# What Does This Target Ask of an Antibody? Reading an Interface Swap by Swap

What are we trying to bind? The target is a ribosomal subunit interface protein from Bacteroides, and the sequence here may be one domain of it. Proteins of this family are known for binding ribosomes.

Target sequence: MMEVGIHSINFEAREHLVNFVQEGVDKLERFYENIQKAEVFLKLKADPALNKEVGIRIHVPGTELYASKTCETFEEATDEVLEALIRQLKKYKARQVS

What does the site look like? It is mostly two stretches of helix. One carries H16, N19, F20, E23, G24, K27 and R30; the other carries E75, E76, D79, E80, L82, E83 and I86. Beside them lie L44, N51 and K52 in strands, and R14, P48, A49, E72 and T73 in loops. So the surface mixes greasy patches with many acids and a few basic residues.

The binder is an antibody Fv, a heavy and a light variable domain, numbered sequentially along each chain as shown.

Starting design: VH: QVQLQQSGAELVRPGTSVKISCKASGYTFRKSEMGWVKQRPGHGLEWIGDIWLRFGYINYNEKFKGKATLTADTSSSTAYMQLSSLTSEDSAVYFCATRTKSLSYWGQGTTLTVSS VL: DIQMTQSSSSFSVSLGDRTTITCKASEDVYYSLAWFQQKPGNAPRLLISGASALQTGVPSRFSGSGSGKDYTLSITSLQTEDVATYYCQQRDGGPKTFGGGTKLEIK

The predicted pose of the binder on its target:
Amino acid sequence: MMEVGIHSINFEAREHLVNFVQEGVDKLERFYENIQKAEVFLKLKADPALNKEVGIRIHVPGTELYASKTCETFEEATDEVLEALIRQLKKYKARQVS
Amino acid sequence: QVQLQQSGAELVRPGTSVKISCKASGYTFRKSEMGWVKQRPGHGLEWIGDIWLRFGYINYNEKFKGKATLTADTSSSTAYMQLSSLTSEDSAVYFCATRTKSLSYWGQGTTLTVSS
Amino acid sequence: DIQMTQSSSSFSVSLGDRTTITCKASEDVYYSLAWFQQKPGNAPRLLISGASALQTGVPSRFSGSGSGKDYTLSITSLQTEDVATYYCQQRDGGPKTFGGGTKLEIK
Repeated sequence: MMEVGIHSINFEAREHLVNFVQEGVDKLERFYENIQKAEVFLKLKADPALNKEVGIRIHVPGTELYASKTCETFEEATDEVLEALIRQLKKYKARQVS
Repeated sequence: QVQLQQSGAELVRPGTSVKISCKASGYTFRKSEMGWVKQRPGHGLEWIGDIWLRFGYINYNEKFKGKATLTADTSSSTAYMQLSSLTSEDSAVYFCATRTKSLSYWGQGTTLTVSS
Repeated sequence: DIQMTQSSSSFSVSLGDRTTITCKASEDVYYSLAWFQQKPGNAPRLLISGASALQTGVPSRFSGSGSGKDYTLSITSLQTEDVATYYCQQRDGGPKTFGGGTKLEIK
């Protein structure tokens, strides 16, 4: 199982959000089983219209992959970041074949 | 054009189960969440839960855990809500709804009547 | 769960008037607040998300404001098609709870 660290900045994340993020990140292993570590950064920004930022860094052999998004909710931003990381993982796996 | 088409009205007896469907078209089904809302006269709108289709995460309102079960079939672009152990308190209109890129789309509603 | 309170269940309002509908959360919702319009026999329609972001196709006479626990929907120059029930919804807590609704009627 990969180690997952979840960090909140400028607010205290509610349990439901932590659980949502944890379950979403855990499912990245379906796309690449050798993810070593994931670091999640949840930031509440000052902009009232769009102020929920999620950044996720994952550590894979030889490099790290990163994506971030800002949305109206942390759940929406998490979902979009995970999609971006899945695309990056597919490219990373393709390079390993060579 | 985005459309959410729900299954038709249901008249059922207490103690049974019912499964309401919500068929999506006009957008990429797996890139969104599907939420479910209950509406009774005098009770306004109640959020039941949502299913996040990319990862299969299901977020329930605690009040509806054990009552509602959310599923989806991505091959048919259809979300489902099963309601179990039906009572008269479950008589309501039920909506499915999704948001994609700040746009909001709702099904037409499914009327459920639970009567003896 | 975060409870959402709309203090008025109904208003009678004259055409062309300005009106406001308020929504109070039991906890800070950090602008994750939406406003919906619902007419009898129809599904709710999203008007405003993120407390103040007007949705495409919604007339500019609608606006939203607020922060923390206190949010408002404002309608300037009320039209006949604005007769409806209005709900707030918070999307910050686990359950995405709605307010009880405020019905606008024409005097």

Each variant is compared with the parent, meaning the best design so far. Structures and verdicts alike are computed judgments of the interface, and no experiment stands behind them.

## Heavy Y57L + light S49G

Q: In the parent, heavy Y57 packs against the target's F20 and E23, while light S49 hydrogen-bonds to the target's E72. Is the heavy Y57L + light S49G variant predicted to bind the target more tightly than the parent does?

A: No, just as tightly, by prediction, and the parent stays. Heavy L57 still covers F20 and E23 and also reaches the target's G24 and K27. Light G49 has no steady contact. A greasy side chain probably serves as well as tyrosine beside F20, though with two swaps together, one effect could mask the other.

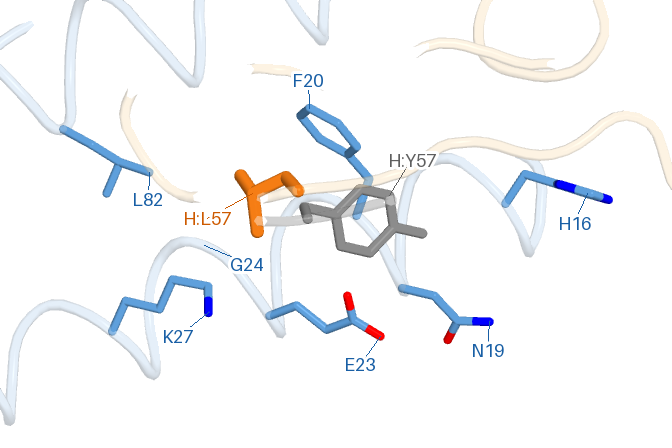
Heavy Y57L, with the old side chain in gray, the new one in orange and target residues, including F20, E23, G24 and K27, in blue. Only one of the repeated predictions is pictured each time, with dashes for its possible hydrogen bonds; only those that persist from model to model count as bonds in the text.

## Heavy W52T + light G50Y

Q: Heavy W52 lies across the target's F20, E75, E76 and D79. Light G50 makes only slight contact with P48, A49 and E72. Statement: heavy W52T + light G50Y would impair predicted recognition of the target. True?

A: True, recognition is predicted to be impaired, and by a large margin. The parent stays. The model finds no reliable way to dock this variant, so there are no new contacts to read. Threonine is much smaller than tryptophan and not aromatic, so lost coverage is a likely factor, but the bulky light Y50 arrives at the same time and may share the blame.

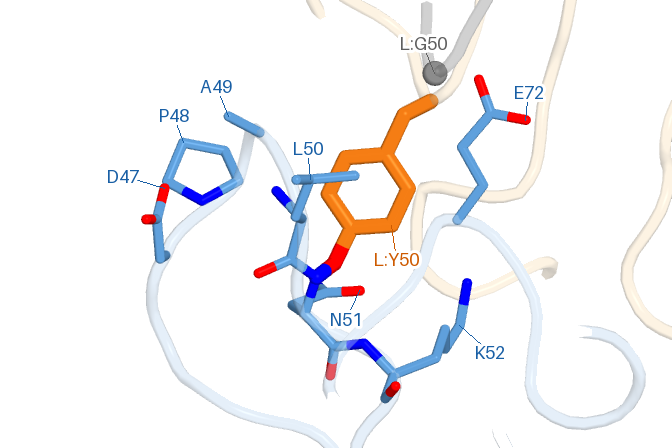
Light G50Y, shown with the target's P48, A49, K52 and E72.

## Light S32T

Q: The side chain of light S32 hydrogen-bonds to the target's K52 and to the backbone of its E72. Tell me whether the light S32T variant gains or loses predicted affinity for the target.

A: Neither; predicted affinity is about unchanged, and serine stays in the parent. Light T32 keeps the hydrogen bond to K52 but not the one to E72. Both residues carry a hydroxyl and differ little in size, which probably explains why the swap matters so little.

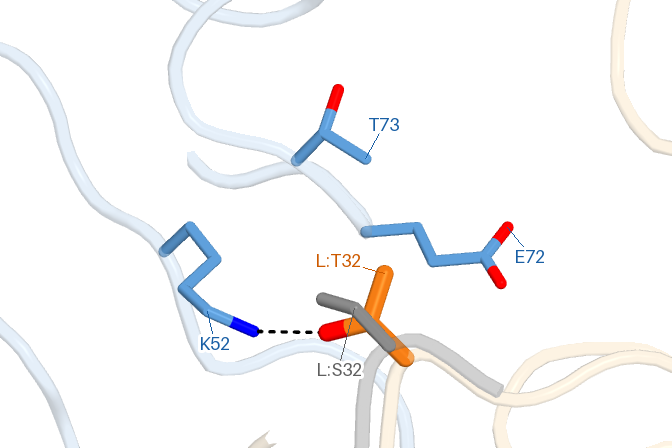
Light S32T, shown with the target's K52, E72 and T73.

## Heavy F55I + light D92W

Q: Heavy F55 packs on the target's K27, L82 and I86, and its backbone hydrogen-bonds to K27. Light D92 forms a salt bridge with the target's R14, and its backbone hydrogen-bonds to H16. Label the heavy F55I + light D92W variant as a predicted gain, loss, or neutral with respect to binding.

A: Loss, and a large one in prediction. The parent is kept. Again no dependable docked arrangement emerges, so the cause can't be read from contacts. One plausible reason is that tryptophan has no negative charge to offer R14, but the pair doesn't show how much the heavy-chain swap contributes.

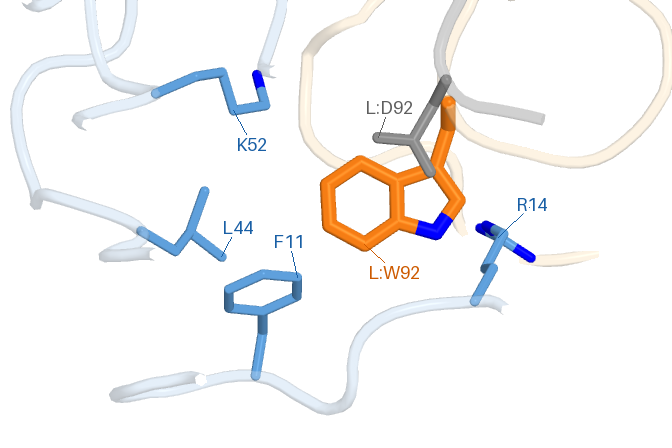
Light D92W, laid onto the earlier design's pose, with the target's R14, L44 and K52.

## Heavy G56D

Q: Heavy G56 has no side chain to offer and no steady contact with the target. Does the heavy G56D variant bind the target more tightly than the parent does, as predicted?

A: Yes, more tightly, by a plain margin in prediction. Heavy D56 is carried forward into a new parent. It forms a salt bridge with the target's R30, and neighboring heavy F55 now also packs on E23. Because this swap stands alone, the predicted gain belongs to it, and the likely reason is simple: a negative charge meets a positive one.

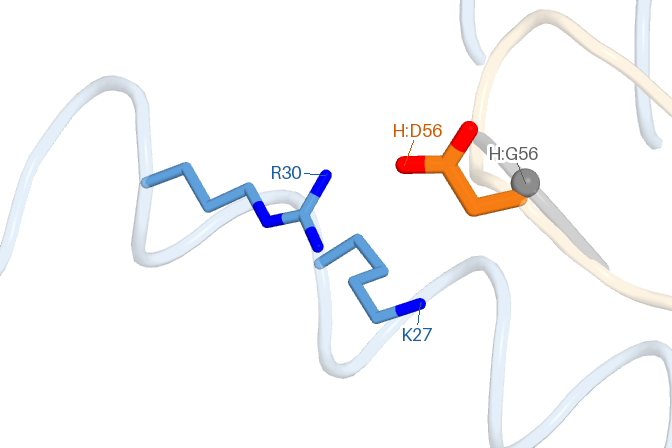
Heavy G56D, shown with the target's K27 and R30.

## Light Y30N + light S32T

Q: In the new parent, light Y30 packs on the target's F11 and L44, and its backbone hydrogen-bonds to K52. The side chain of light S32 still bonds to K52 and to the backbone of E72. Statement: light Y30N + light S32T would impair predicted recognition of the target. True?

A: Not true; recognition is predicted to improve plainly, and both swaps join the parent. Light N30 keeps the backbone bond to K52, while light T32 now makes only glancing contact with K52, E72 and T73. Elsewhere, light R91 packs on T73 and forms a salt bridge with E76. That pairing of opposite charges may help, but the contacts don't settle the matter. Light S32T alone made little difference in an earlier parent, which hints that light Y30N matters more, without proving it.

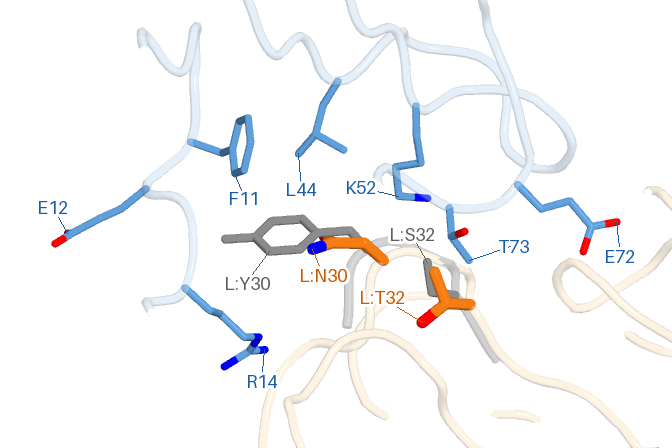
Light Y30N and light S32T, shown with the target's F11, L44, K52, E72 and T73.

## Heavy M34A + heavy T100R + light A53S + light R91L

Q: Heavy M34 and heavy T100 have no steady contact with the target. Light A53 grazes E72, while light R91 packs on T73 and holds its salt bridge with E76. Tell me whether the heavy M34A + heavy T100R + light A53S + light R91L variant gains or loses predicted affinity.

A: It gains affinity, plainly, in the prediction, and all four swaps are carried forward. Heavy R100 forms a salt bridge with the target's E83. Light L91 gives up the one with E76 and only brushes T73 and E75. Heavy A34 still touches nothing steadily, and light S53 lies lightly against A49 and E72. The new charge pair at E83 is a likely contributor, but four swaps arrive together and none can claim the credit.

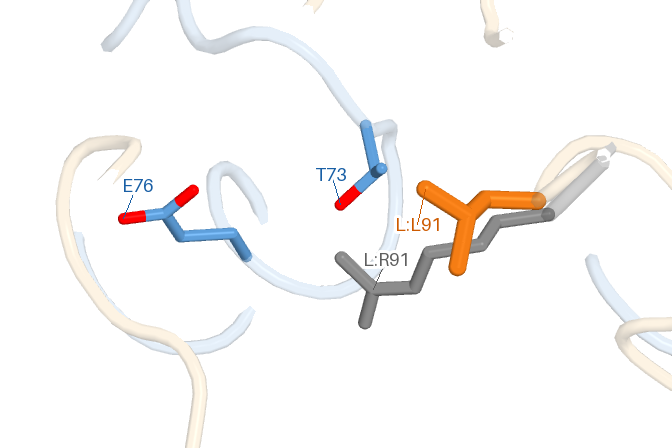
Light R91L, shown with the target's T73 and E76.

## Light L91D

Q: Light L91, now in the parent, lies loosely against the target's T73 and E75. Label the light L91D variant as a predicted gain, loss, or neutral with respect to binding.

A: Loss, predicted to be large, and leucine stays. Light D91 puts its negative charge close to the target's E75, which is negative too. The salt bridge from light K96 to E75 also disappears, as do a few other contacts. This is a single swap, so the predicted loss is its own, and repulsion between like charges is the probable reason.

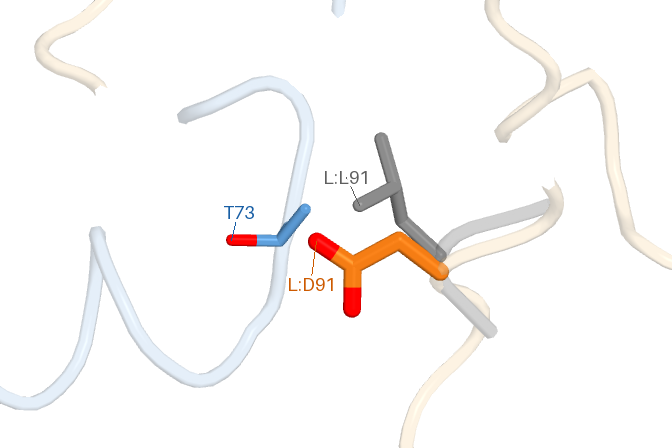
Light L91D, shown with the target's T73.

## Light Y31N

Q: Light Y31 packs on the target's P48. Is the light Y31N variant predicted to bind the target more tightly than the parent does?

A: No, just as tightly, or nearly so, in prediction. Tyrosine stays in the parent. The side chain of light N31 hydrogen-bonds to the backbone of P48, and light T32 now packs on K52. A polar contact seems to make up for the lost aromatic one.

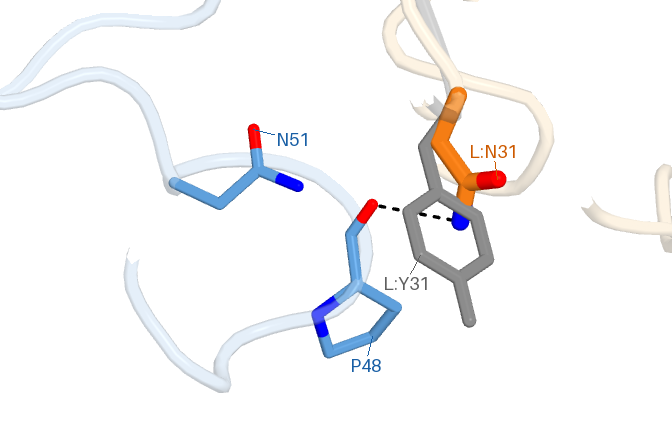
Light Y31N, shown with the target's P48 and N51.

## Light Y31F

Q: The same light Y31 still lies against the target's P48. What if only its hydroxyl goes? Statement: light Y31F would impair predicted recognition of the target. True?

A: Not true; predicted recognition stays about steady, and the parent is unchanged. Light F31 packs on P48 just as tyrosine does. The hydroxyl is probably doing little here, since the ring alone keeps the contact.

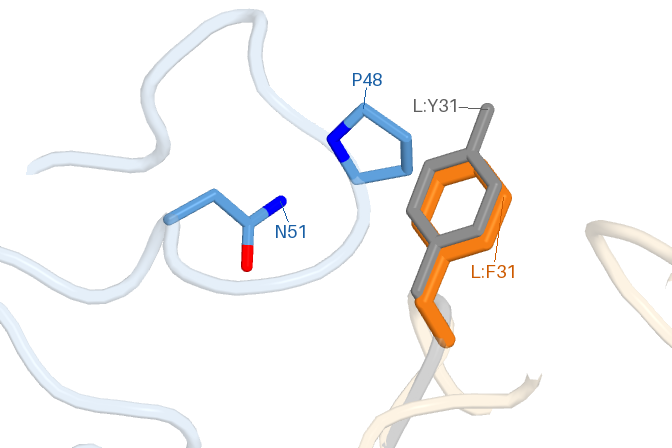
Light Y31F, shown with the target's P48 and N51.

## Heavy W52N + heavy R54E

Q: Heavy W52 covers the target's F20, E75, E76 and D79. Heavy R54 forms salt bridges with D79 and E83, and its side chain also bonds to the backbone of D79. Tell me whether the heavy W52N + heavy R54E variant gains or loses predicted affinity for the target.

A: It loses affinity, by a large margin in the prediction, and the parent stays. Heavy N52 manages a hydrogen bond to D79, but heavy E54 now sits near E83, negative beside negative. Heavy F55 also lets go of F20, E23 and G24. Reversing the charge at heavy 54 is a likely cause, though losing the tryptophan's broad surface may count as well.

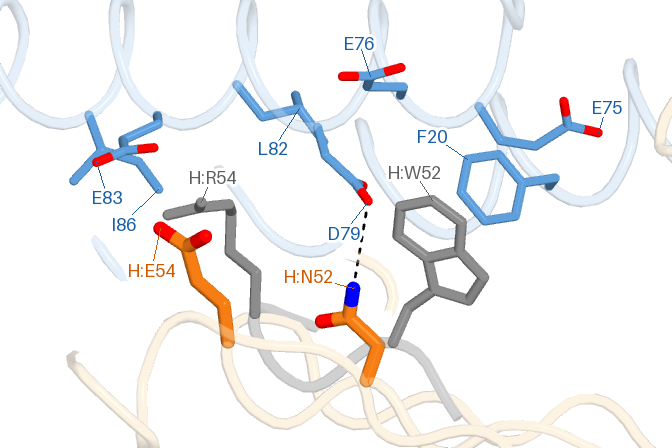
Heavy W52N and heavy R54E, shown with the target's F20, E75, E76, D79 and E83.

## Light N30G + light D92S

Q: Light N30 packs on the target's L44, with its backbone bonded to K52. Light D92 holds a salt bridge with R14, and its backbone bonds to R14 and H16. Label the light N30G + light D92S variant as a predicted gain, loss, or neutral with respect to binding.

A: Loss, and again a large one by prediction. Neither swap is kept. Light G30 retains the backbone bond to K52, but light S92 has only a faint contact with R14. Serine is uncharged, so the missing salt bridge is the likelier reason, although the paired swaps leave some doubt.

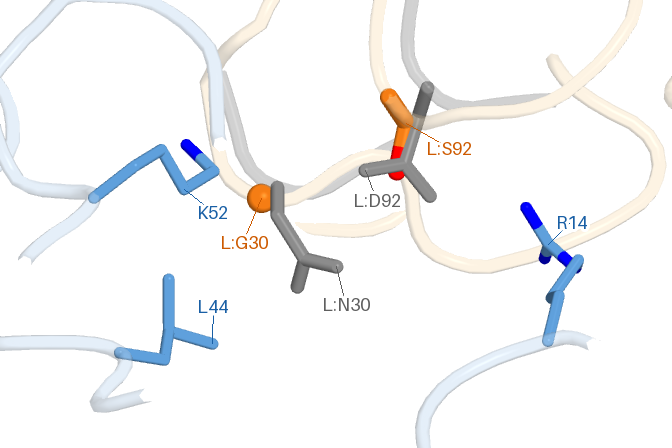
Light N30G and light D92S, shown with the target's R14, L44 and K52.

## Heavy K31R + light D28L

Q: Heavy K31 forms a salt bridge with the target's E83, and the backbone of light D28 hydrogen-bonds to R14. Does the heavy K31R + light D28L variant bind the target more tightly than the parent, as predicted?

A: No, less tightly, by a plain margin in prediction, so the parent stays. Both original contacts survive: heavy R31 still pairs with E83, and light L28 keeps its backbone bond to R14. But heavy R31 also comes close to the target's R87, another positive charge, and that may hurt. Light D28L also removes a negative charge near R14, and the two effects can't be separated.

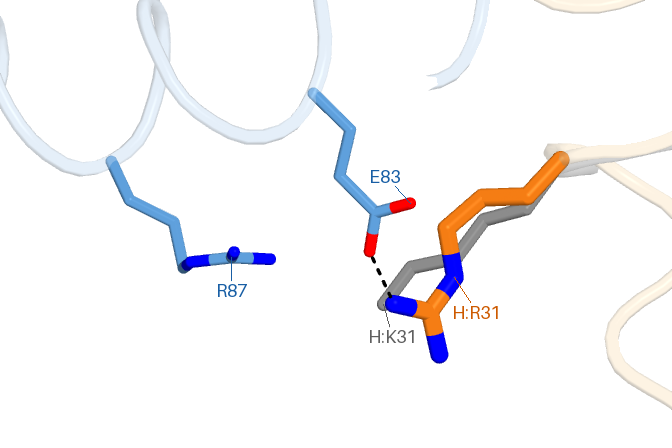
Heavy K31R, shown with the target's E83 and R87.

## Heavy R100E + light D92N

Q: Heavy R100 holds a salt bridge with the target's E83, and light D92 holds one with R14. Statement: heavy R100E + light D92N would impair predicted recognition of the target. True?

A: True, recognition is predicted to be badly impaired, and neither swap is adopted. Heavy E100 has no steady contact, and light N92 does little more than graze R14 and K52. The variant gives up a charge pair on each chain, which probably explains the fall, though not how it divides between them.

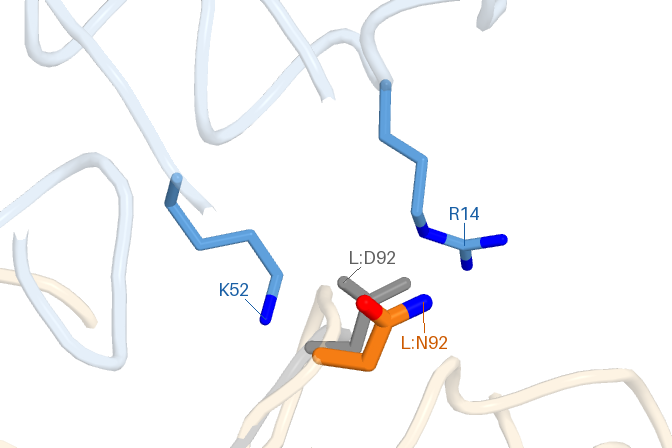
Light D92N, shown with the target's R14 and K52.

## Heavy F55I + heavy S102P + light N30Y + light Y31N

Q: Heavy F55 now packs on the target's F20, E23, G24, K27 and L82, with its backbone bonded to K27. Heavy S102 hydrogen-bonds to E72. Light N30 packs on L44 and bonds to K52 through its backbone, and light Y31 rests on P48. Tell me whether the heavy F55I + heavy S102P + light N30Y + light Y31N variant gains or loses predicted affinity.

A: It loses affinity, and the predicted drop is large. The parent stays as it is. No trustworthy pose comes out, so the contacts can't explain the result. Light Y31N is an unlikely culprit, since it made little difference alone. Isoleucine lacks the aromatic ring of heavy F55, which may matter, but the other swaps remain suspects too.

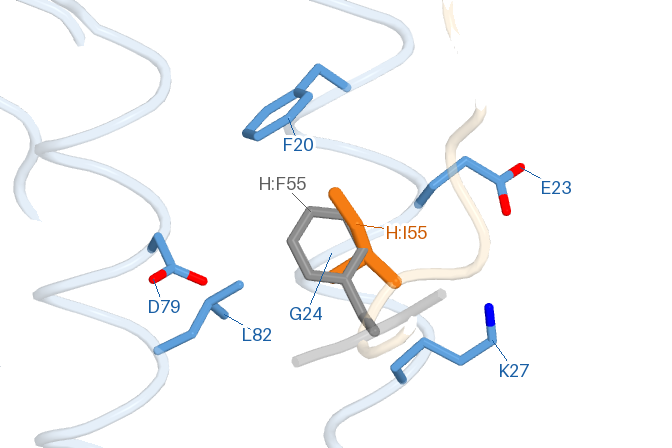
Heavy F55I, laid onto the earlier design's pose, with the target's F20, E23, G24, K27 and L82.

## Light D92E

Q: Light D92 pairs with the target's R14, and its backbone bonds to R14 and H16. What if the charge stays and the side chain grows longer? Label the light D92E variant as a predicted gain, loss, or neutral with respect to binding.

A: Neutral, or close to it, in prediction, and aspartate remains. Light E92 keeps the salt bridge with R14, packs on it as well, and keeps the backbone bond to H16. Holding on to the negative charge probably matters more here than the exact length of the side chain.

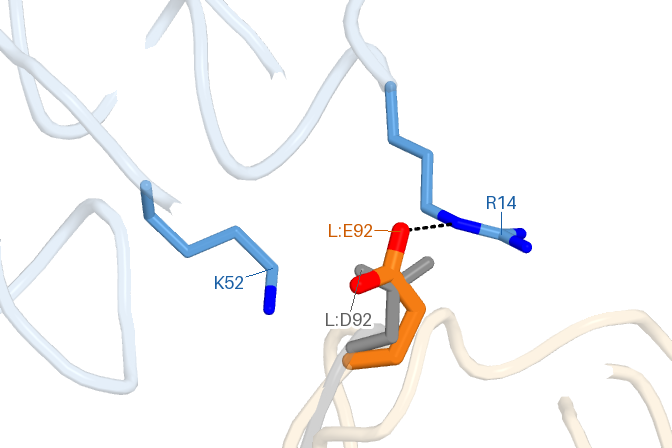
Light D92E, shown with the target's R14 and K52.

## Light G94Q

Q: The backbone of light G94 hydrogen-bonds to the target's H16. Is the light G94Q variant predicted to bind the target more tightly than the parent does?

A: No, about as tightly, in prediction, and glycine stays. Light Q94 packs on H16 instead of bonding through its backbone. The light K96 salt bridge with E75 is lost, yet the verdict barely moves. The new side-chain contact with H16 may offset what goes missing.

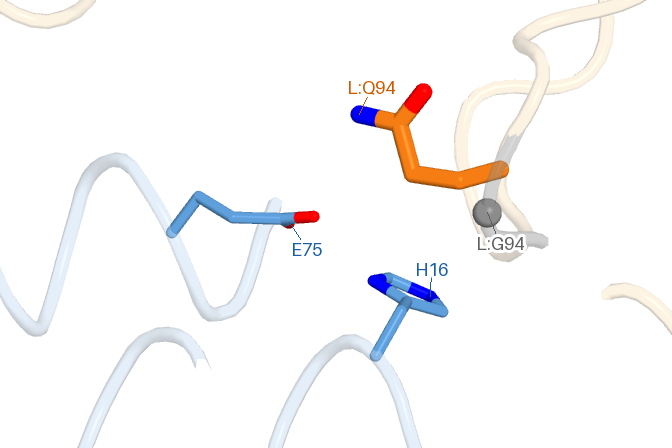
Light G94Q, shown with the target's H16 and E75.

## The design that stands at the end

Which design is best overall? It is the parent that emerged from heavy M34A + heavy T100R + light A53S + light R91L, which also carries heavy G56D, light Y30N and light S32T. It is predicted to bind far better than the starting design.

Final design: VH: QVQLQQSGAELVRPGTSVKISCKASGYTFRKSEAGWVKQRPGHGLEWIGDIWLRFDYINYNEKFKGKATLTADTSSSTAYMQLSSLTSEDSAVYFCATRRKSLSYWGQGTTLTVSS VL: DIQMTQSSSSFSVSLGDRTTITCKASEDVNYTLAWFQQKPGNAPRLLISGASSLQTGVPSRFSGSGSGKDYTLSITSLQTEDVATYYCQQLDGGPKTFGGGTKLEIK

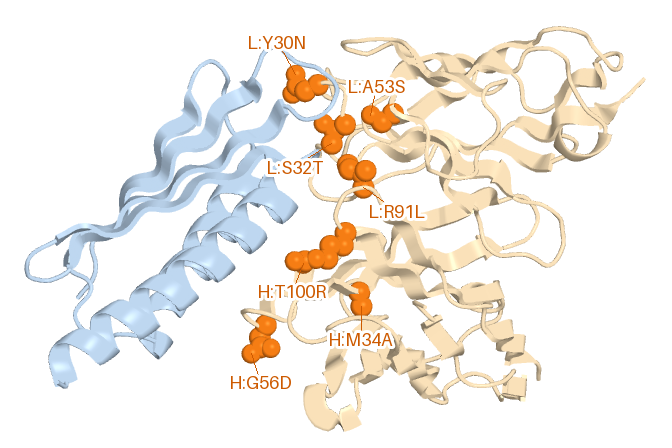
The whole final complex, with the target in pale blue, the binder in pale orange, and the side chains that differ from the start as orange spheres.

## What this target wants from a binder

Where does the heavy chain carry the interface? The predictions favor an aromatic surface at heavy W52 and F55, against F20 and the helix around it. Every replacement tried there fell far, though always alongside other swaps. Heavy 57 looks more forgiving, since leucine appears to serve there.

What do the target's acids want? Positive charge: heavy K31, R54 and R100 all face E83, and R54 also pairs with D79. Glutamate at 54 or 100 came with large predicted losses, in each case with a second swap. The clearest warning is light L91D, which fell far on its own, so the predictions favor keeping acids away from E75.

And the target's basic residues? They want the opposite. Heavy D56 facing R30 is a predicted gain from a single swap. Light 92 favors an acid for R14: glutamate does about as well as aspartate, while tryptophan, serine and asparagine all appeared in variants that fell far, each with a partner swap.

Where is there freedom? Light 31 accepts tyrosine, phenylalanine or asparagine against P48, light 94 accepts glycine or glutamine by H16, and light 32 takes serine or threonine near K52. At light 30, asparagine came in with a predicted gain, but never alone. In short, the predictions favor matching each charge with its opposite, keeping the aromatic residues over F20, and exploring at the tolerant edges.